# Recognition of a YlxR family protein by a minibinder

Target, a YlxR family protein from Chloroflexota: MSRKRSKQKHIPLRTCVACRETSPKRELIRLVLIAEGEVVVDETGKRNGRGAYLCRKRSCWERALKRGILDRALRTHLSAESKARLQHYAEDLPEHKPGSDASMTPEAGPSNVPPQGHA

Starting binder, 65 residues long: QPPPPLTAEDLEWYFKILKNGNTEASLFLPLSKKEFYRLFKFVKKKSIEAYKRLLKIYYEVIINQ

Predicted complex (target, then binder):
């Protein structure tokens, strides 16, 4: 009956393509390529297509949209319409992650991701 | 954190861009110097024109940054 590992369920983790930090998937926004050059936010997780993840942080989105990062991640050349729509979406995002307004709490994740061999 | 490795699909995608002549250097900004070298080797075997374009982009992205 006993297992070698305690079978602890880890929260699914993903890496933001812009800042390259790893976070719980639920804290990130999935973007999906639905047609050549056409990229949308995937709220349900069910959209078919190549996906990429970004933080809910405006600077990550701005970086990804201006520096070819999202284009490479999705292997597409973003259309002007998609870029504009995603830029507009990003304007509604906070400059910092929700709940971390003071710069003093970058929160290395006290209980967070186990550091064992990850980075 | 290191960027994800350059895959075979990435190489083909970059070559397609270089071959078609739509070479916005910004698309190559995510590449490291090591990844550029892999792309150079891949492209050189396939097209001298694409290779020359990649050289131009390399100078713009790596040297001019």
């Amino acid at each position: 009956m006993s297992r070698k590992r305690s079978k602890q369920k880890h929260i699914p983790l993903r890496t933001c393509v812009a800042c390259r930090e790893t976070s719980p998937k639920r804290e990130l926004i999935r973007l999906v390529l639905i047609a050549e050059g056409e990229v949308v936010v995937d709220e349900t997780g069910k959209r078919n297509g190549r996906g990429a993840y970004l933080c809910r942080k405006r600077s990550c989105w701005e970086r990804a949209l201006k520096r070819g990062i999202l284009d490479r991640a999705l292997r597409t050349h973003l259309s002007a319409e998609s870029k504009a729509r995603l830029q507009h979406y990003a304007e509604d995002l906070p400059e910092h992650k929700p709940g971390s307004d003071a710069s003093m709490t970058p929160e290395a994740g006290p209980s967070n991701v186990p550091p064992q061999g990850h980075a | 954190q290191p960027p994800p490795p350059l895959t075979a699909e990435d190489l083909e995608w970059y070559f397609k861009i270089l071959k078609n002549g739509n070479t916005e250097a910004s698309l190559f900004l995510p590449l490291s110097k090591k990844e550029f070298y892999r792309l150079f080797k891949f492209v050189k075997k396939k097209s001298i024109e694409a290779y020359k374009r990649l050289l131009k982009i390399y100078y713009e992205v790596i040297i001019n940054q």

The site on the target was rich in arginine, which offers a charged tip for salt bridges and a long stem for packing. The binder's N-terminal loop lay against target R20. In binder helix 1, E9 paired with target R75 and D10 with target R72 and R75, while W13 and Y14 both rested on target R72. Binder helix 2 and the loop after it covered target R67, G68, I69, D71 and H77.

All structures and outcomes here were computed, with nothing measured in a laboratory. Each design was made from, and compared with, the best one up to that point, called the reference.

## The loops and helix around target R72

The first design carried P30->F, in the loop after binder helix 2, where proline sat against target G68, I69 and R72. The predicted effect on binding was detrimental. Phenylalanine's contacts were unknown because the complex could not be modelled reliably, but its ring may have been too bulky for the space. The starting binder remained the reference.

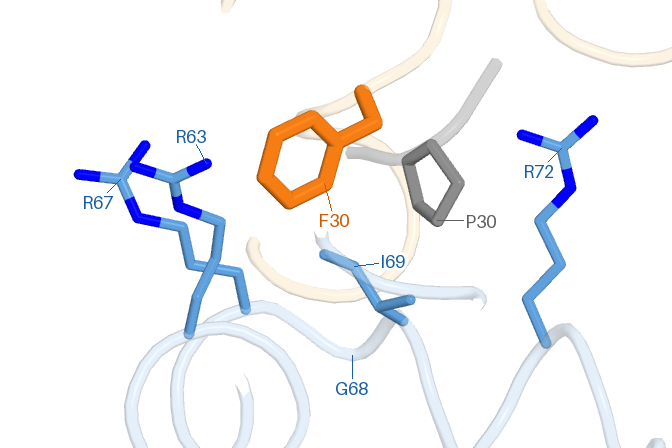
P30->F beside target R63, R67, G68, I69 and R72, with the old side chain in gray, the new one in orange and target residues in blue. Each close-up shows one of several predicted models, with close polar atoms joined by dashes; only those that persist from model to model count as bonds in the text.

L6->K changed a leucine in the binder's N-terminal loop that only grazed target R72. Introduced into the reference, it produced a loss in predicted binding and was dropped. No dependable arrangement of the two chains emerged. A positive charge so near an arginine was plausibly unwelcome.

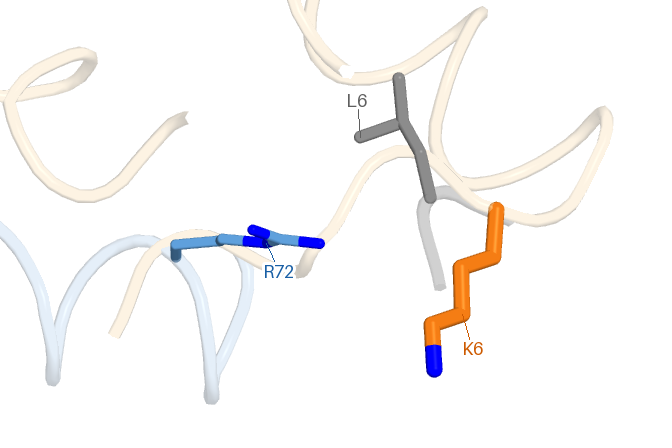
L6->K near target R72, with the variant laid onto the earlier design's pose.

D10->E lengthened the helix 1 acid that bridged target R72 and R75 by one methylene group. For binding to the target, the edit was predicted to be harmful, and the reference stood. The binder's placement became uncertain. Since the charge was unchanged, the position of the carboxylate probably mattered as well.

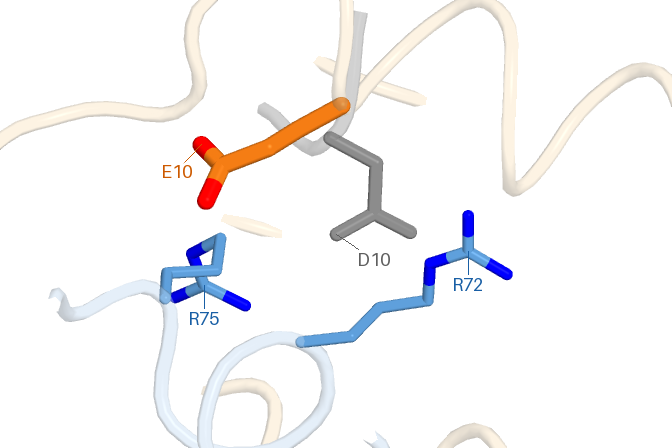
D10->E with target R72 and R75.

## The N-terminal loop and position 30

Q1->I/P30->E altered two binder loops at once. Q1 had brushed target R20, and P30 had rested on target G68, I69 and R72. This binder was expected to bind more avidly than the reference, and it took over that role.

The new I1 packed against target C19 and R20. Binder E30 formed salt bridges with target R63 and R67 and lay against R67 and I69. Elsewhere, the backbone of binder L29 gained a hydrogen bond to target R67, while binder E35 lost its salt bridge to target R72. An acid facing arginines and a nonpolar group along an arginine stem both made chemical sense, but this design could not divide the credit between them.

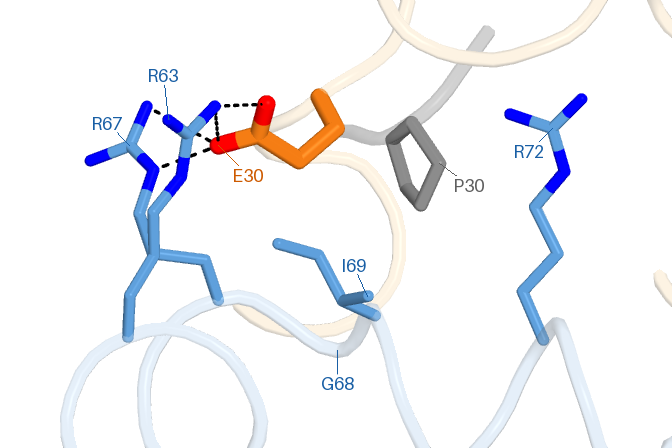
P30->E among target R63, R67, G68, I69 and R72.

P5->A replaced a proline in the N-terminal loop whose backbone was hydrogen-bonded to target R72. In predicted binding, the binder bearing it far outperformed the reference and became the new one. A5 kept only a glancing contact with target R72, and the hydrogen bonds from binder T7 to target R75 and from binder W13 to that arginine's backbone disappeared. These contacts did not explain the gain. Possibly, shortening a rigid run of prolines let the loop settle more easily.

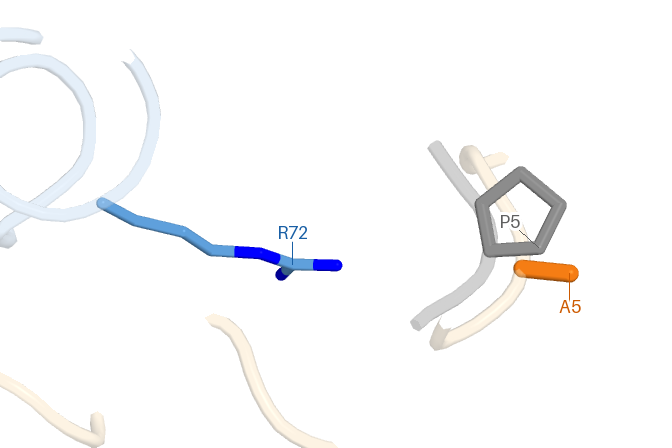
P5->A next to target R72.

P3->K changed another proline of that run, one in faint contact with target R20. Its computed effect on binding was favorable, and the edit joined the reference. K3 found no lasting partner on the target. However, binder I1 now reached target E21, and binder W13 and K16 formed hydrogen bonds to the backbone of target T76 and R75, respectively. The benefit therefore seemed indirect, perhaps a small change in how the binder was seated.

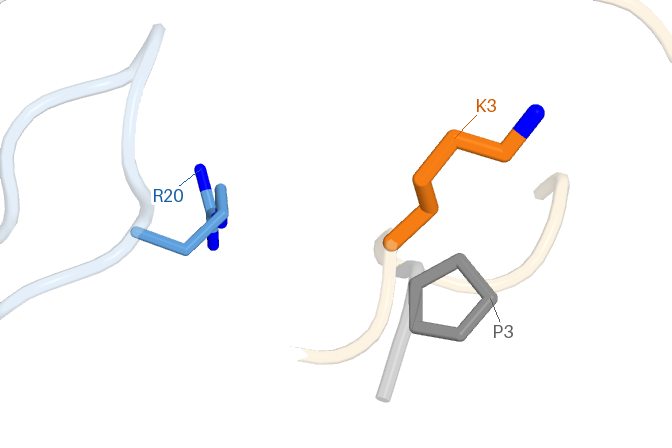
P3->K near target R20.

## The face toward target R75 and H77

D10->Y/N22->V replaced the helix 1 aspartate paired with target R72 and R75, together with a loop asparagine hydrogen-bonded to target H77. Introduced into the reference, the pair produced a large loss in predicted binding, and neither edit was kept. The modelled complex was too uncertain to read. Tyrosine lacks aspartate's charge and valine's side chain cannot form hydrogen bonds, so either edit could have been responsible.

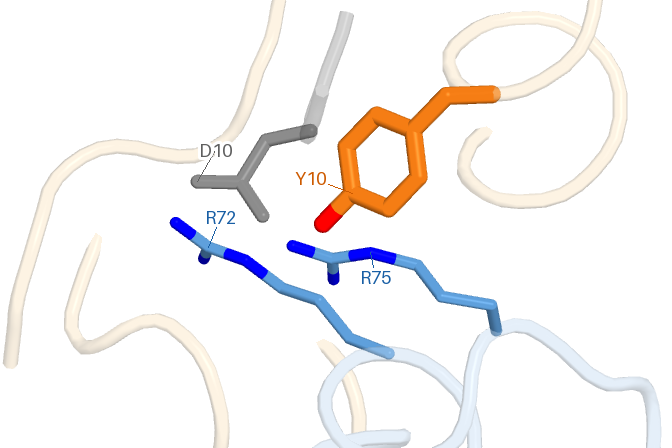
D10->Y with target R72 and R75, the variant superimposed on the earlier design's pose.

E9->W/S26->D involved binder helices 1 and 2. By this stage E9 formed salt bridges with target R50 and R75 and lay along R75, while S26 skimmed target K66, R67 and G68. For binding, the combination was predicted to be very harmful, and it was set aside. It yielded no trustworthy bound structure. Removal of the glutamate's salt bridges was a plausible cause, although the new aspartate's part could not be separated out.

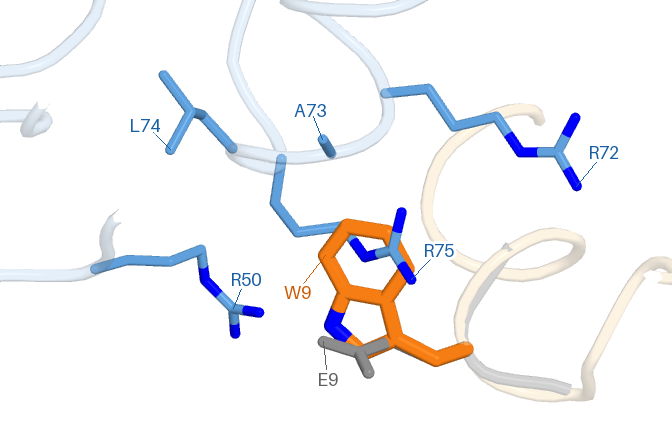
E9->W near target R50, R72, A73, L74 and R75, with the variant laid onto the earlier design's pose.

L27->V shortened the helix 2 leucine that lay against target D71 and H77. This binder was expected to bind far less avidly than the reference, so leucine stayed. V27 still touched target H77 but no longer reached D71. Binder I1 left target E21, and binder W13 and K16 lost their hydrogen bonds to the target backbone. Binder P4 and T7 gained hydrogen bonds to target R72 and R75, respectively, but binder K3 came close to the like charge of R72. Valine's shorter reach and weaker preference for helices may have shifted the whole interface.

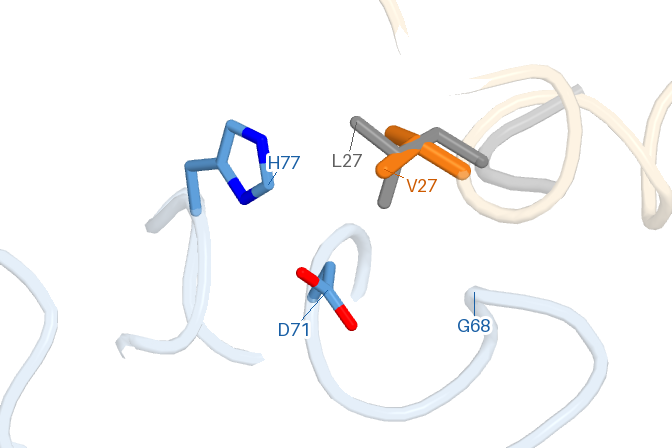
L27->V with target G68, D71 and H77.

E24->K reversed the charge of a binder loop residue that was hydrogen-bonded to target H77. The resulting binder fell far short of the reference in predicted binding and was discarded. K24 made only slight contact with the histidine, and binder W13 and K16 again lost their bonds to the target backbone. Glutamate can accept a hydrogen bond where a charged lysine cannot, which may have helped hold this region in register.

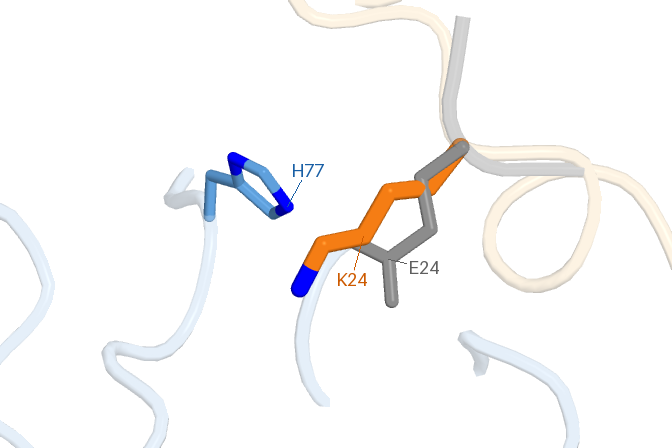
E24->K beside target H77, with the old binder laid onto the new pose.

I1->Q/L27->D made two nonpolar binder positions polar. At the N-terminus, I1 had packed against target R20 and E21, and in helix 2, L27 had met target D71 and H77. The predicted effect on binding was strongly detrimental, leaving the reference unchanged. The binder could not be placed with confidence, and lost packing at either position might have been to blame.

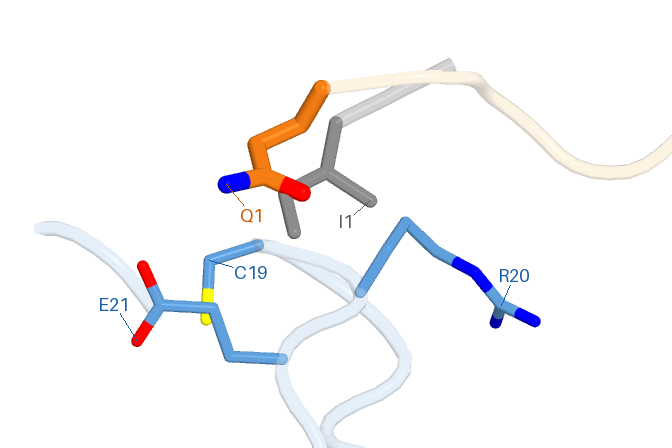
I1->Q near target C19, R20 and E21, the variant superimposed on the earlier design's pose.

L27->D alone put an acid in place of the leucine touching target D71 and H77, with binder I1 retained. Introduced into the reference, it produced a large loss in computed binding and was not adopted. Again there was no reliable complex. Aspartate probably gave up nonpolar packing while facing the like charge of target D71. Because this edit sufficed for a large loss, the preceding design said little about position 1.

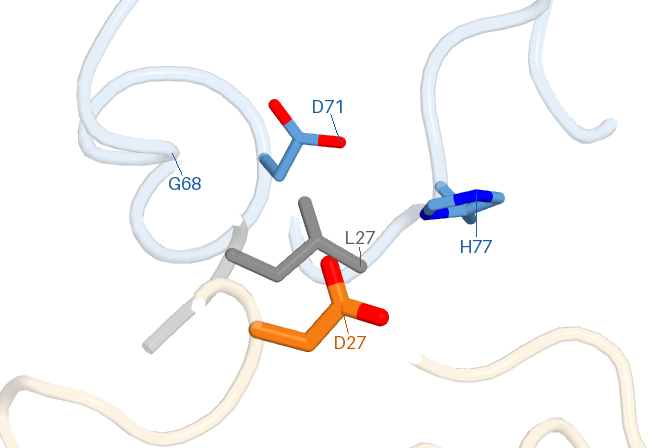
L27->D with target G68, D71 and H77.

## Along the target from R63 to R72

Y14->S removed the aromatic ring in binder helix 1 that rested on target R72. For predicted binding this was very harmful, and tyrosine was retained. The serine's contacts could not be assigned, as the docking was doubtful. An aromatic ring gives arginine a broad surface to lie against, which serine was presumably too small to supply.

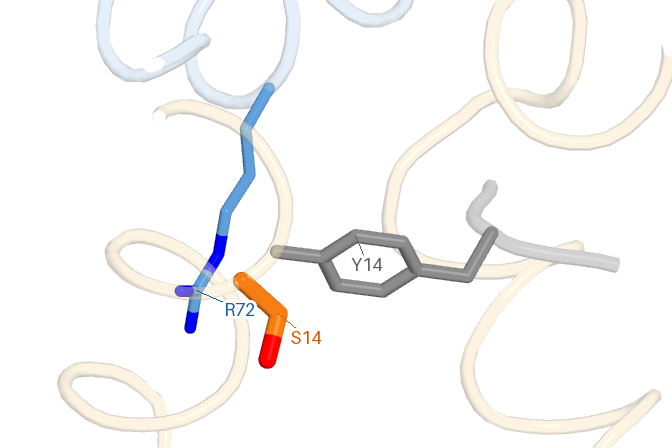
Y14->S next to target R72, with the variant laid onto the earlier design's pose.

E30->Q neutralized the loop glutamate that bridged target R63 and R67 and packed against R67 and I69. The binder was expected to bind much less avidly than the reference, which kept its glutamate. No well-defined binding mode was found. Glutamine has nearly the same size and shape, so the comparison pointed to the negative charge as the useful feature.

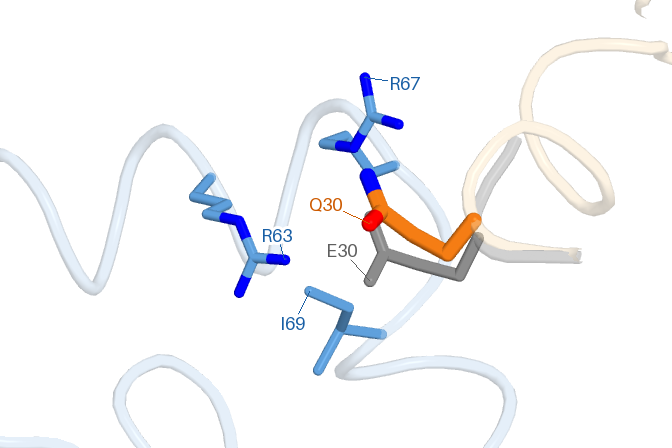
E30->Q with target R63, R67 and I69, the variant superimposed on the earlier design's pose.

D10->T placed a small neutral side chain in helix 1, where aspartate had touched target R72 and paired with both R72 and R75. The binder bearing it greatly underperformed the reference in predicted binding and was dropped. T10 still lay against target R72, without the salt bridges. Binder E9 also lost its bridge to target R50, and binder W13 and K16 their bonds to the target backbone, although binder E35 regained its pairing with target R72. Together with the glutamate result, this suggested that the position needed both aspartate's charge and its short reach.

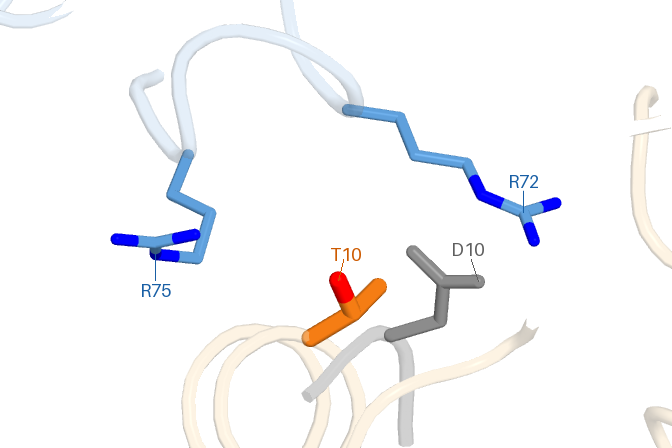
D10->T with target R72 and R75.

L27->F enlarged the helix 2 side chain that met target D71 and H77. Its computed effect on binding was strongly detrimental, and the reference stood. F27 kept both partners and added target G68, and binder Y14 gained a hydrogen bond to target R72. However, binder W13 no longer packed against target T76, and the backbone of binder L29 lost its bond to target R67. The ring may have made room for itself at the expense of other contacts. With valine and aspartate also disfavored, leucine appeared to suit this spot in both shape and polarity.

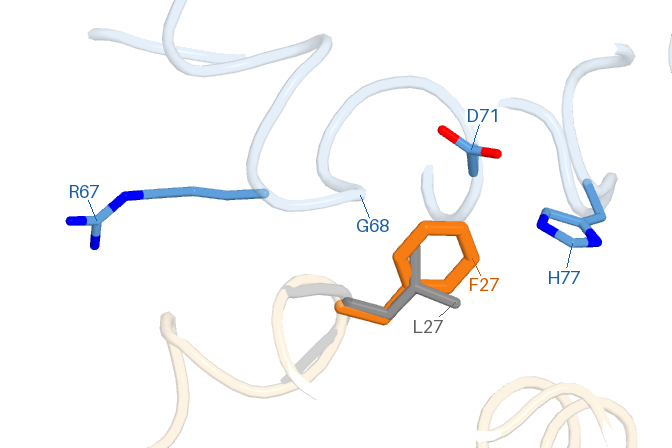
L27->F among target R67, G68, D71 and H77, with the old binder laid onto the new pose.

E30->R reversed the charge of the loop residue that paired with target R63 and R67 and touched target I69. Introduced into the reference, it produced a large loss in predicted binding and was not kept. The bound arrangement was too doubtful to interpret. Loss of the salt bridges, as inferred for glutamine, was the likely cause, perhaps with repulsion from the target's arginines as well.

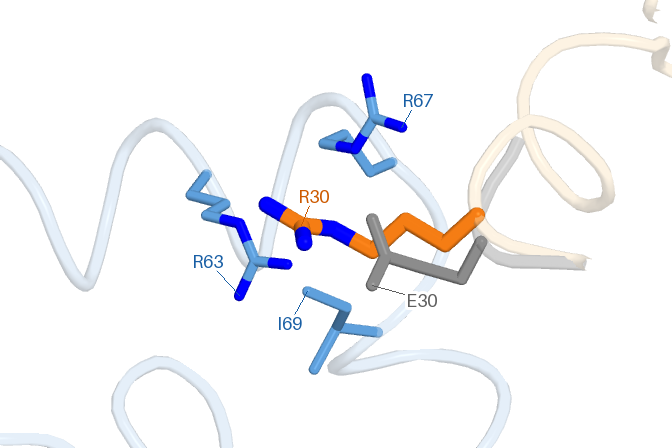
E30->R beside target R63, R67 and I69.

## The interface as a whole

The best design overall carried Q1->I/P3->K/P5->A/P30->E. Its interface was modelled with confidence, and its predicted binding was far better than that of the starting binder.

Final sequence: IPKPALTAEDLEWYFKILKNGNTEASLFLELSKKEFYRLFKFVKKKSIEAYKRLLKIYYEVIINQ

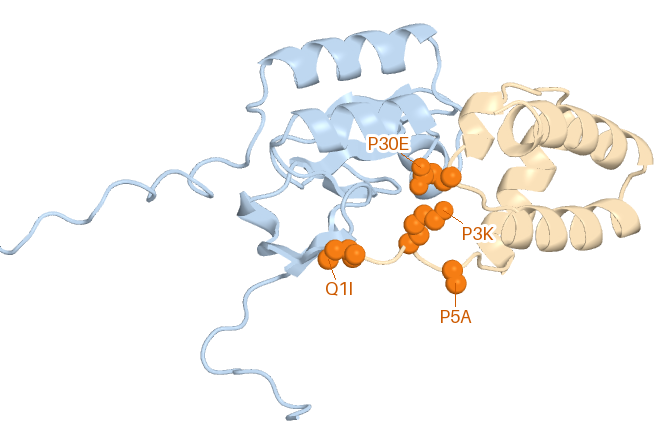
The whole final complex, with the target in pale blue, the binder in pale orange and the side chains that differ from the start as orange spheres.

The predictions favored acids placed precisely against the target's arginines: a short aspartate at binder position 10 for target R72 and R75, and a glutamate at 30 for target R63 and R67. Beside these, they favored an aromatic ring at 14 against target R72, leucine at 27 against target D71 and H77, and a hydrogen-bonding glutamate at 24 for that histidine. Binder I1, E9 and N22 also made contacts but were changed only in paired edits. Binder W13, spread over target D71, R72, R75 and T76, was never varied, nor were binder K16, paired with target E36, and binder L29, against target R67.

In the N-terminal loop, the predictions preferred alanine at 5 and lysine at 3 to proline, although neither made substantial contact. They argued against positive charge at binder positions 6, 24 and 30, against neutralizing the acids at 10 and 30, and against a bulky ring at 27 or 30. Even conservative edits, D10->E and L27->V, weakened predicted binding, so the favored binder matched this target in side-chain length as well as in charge.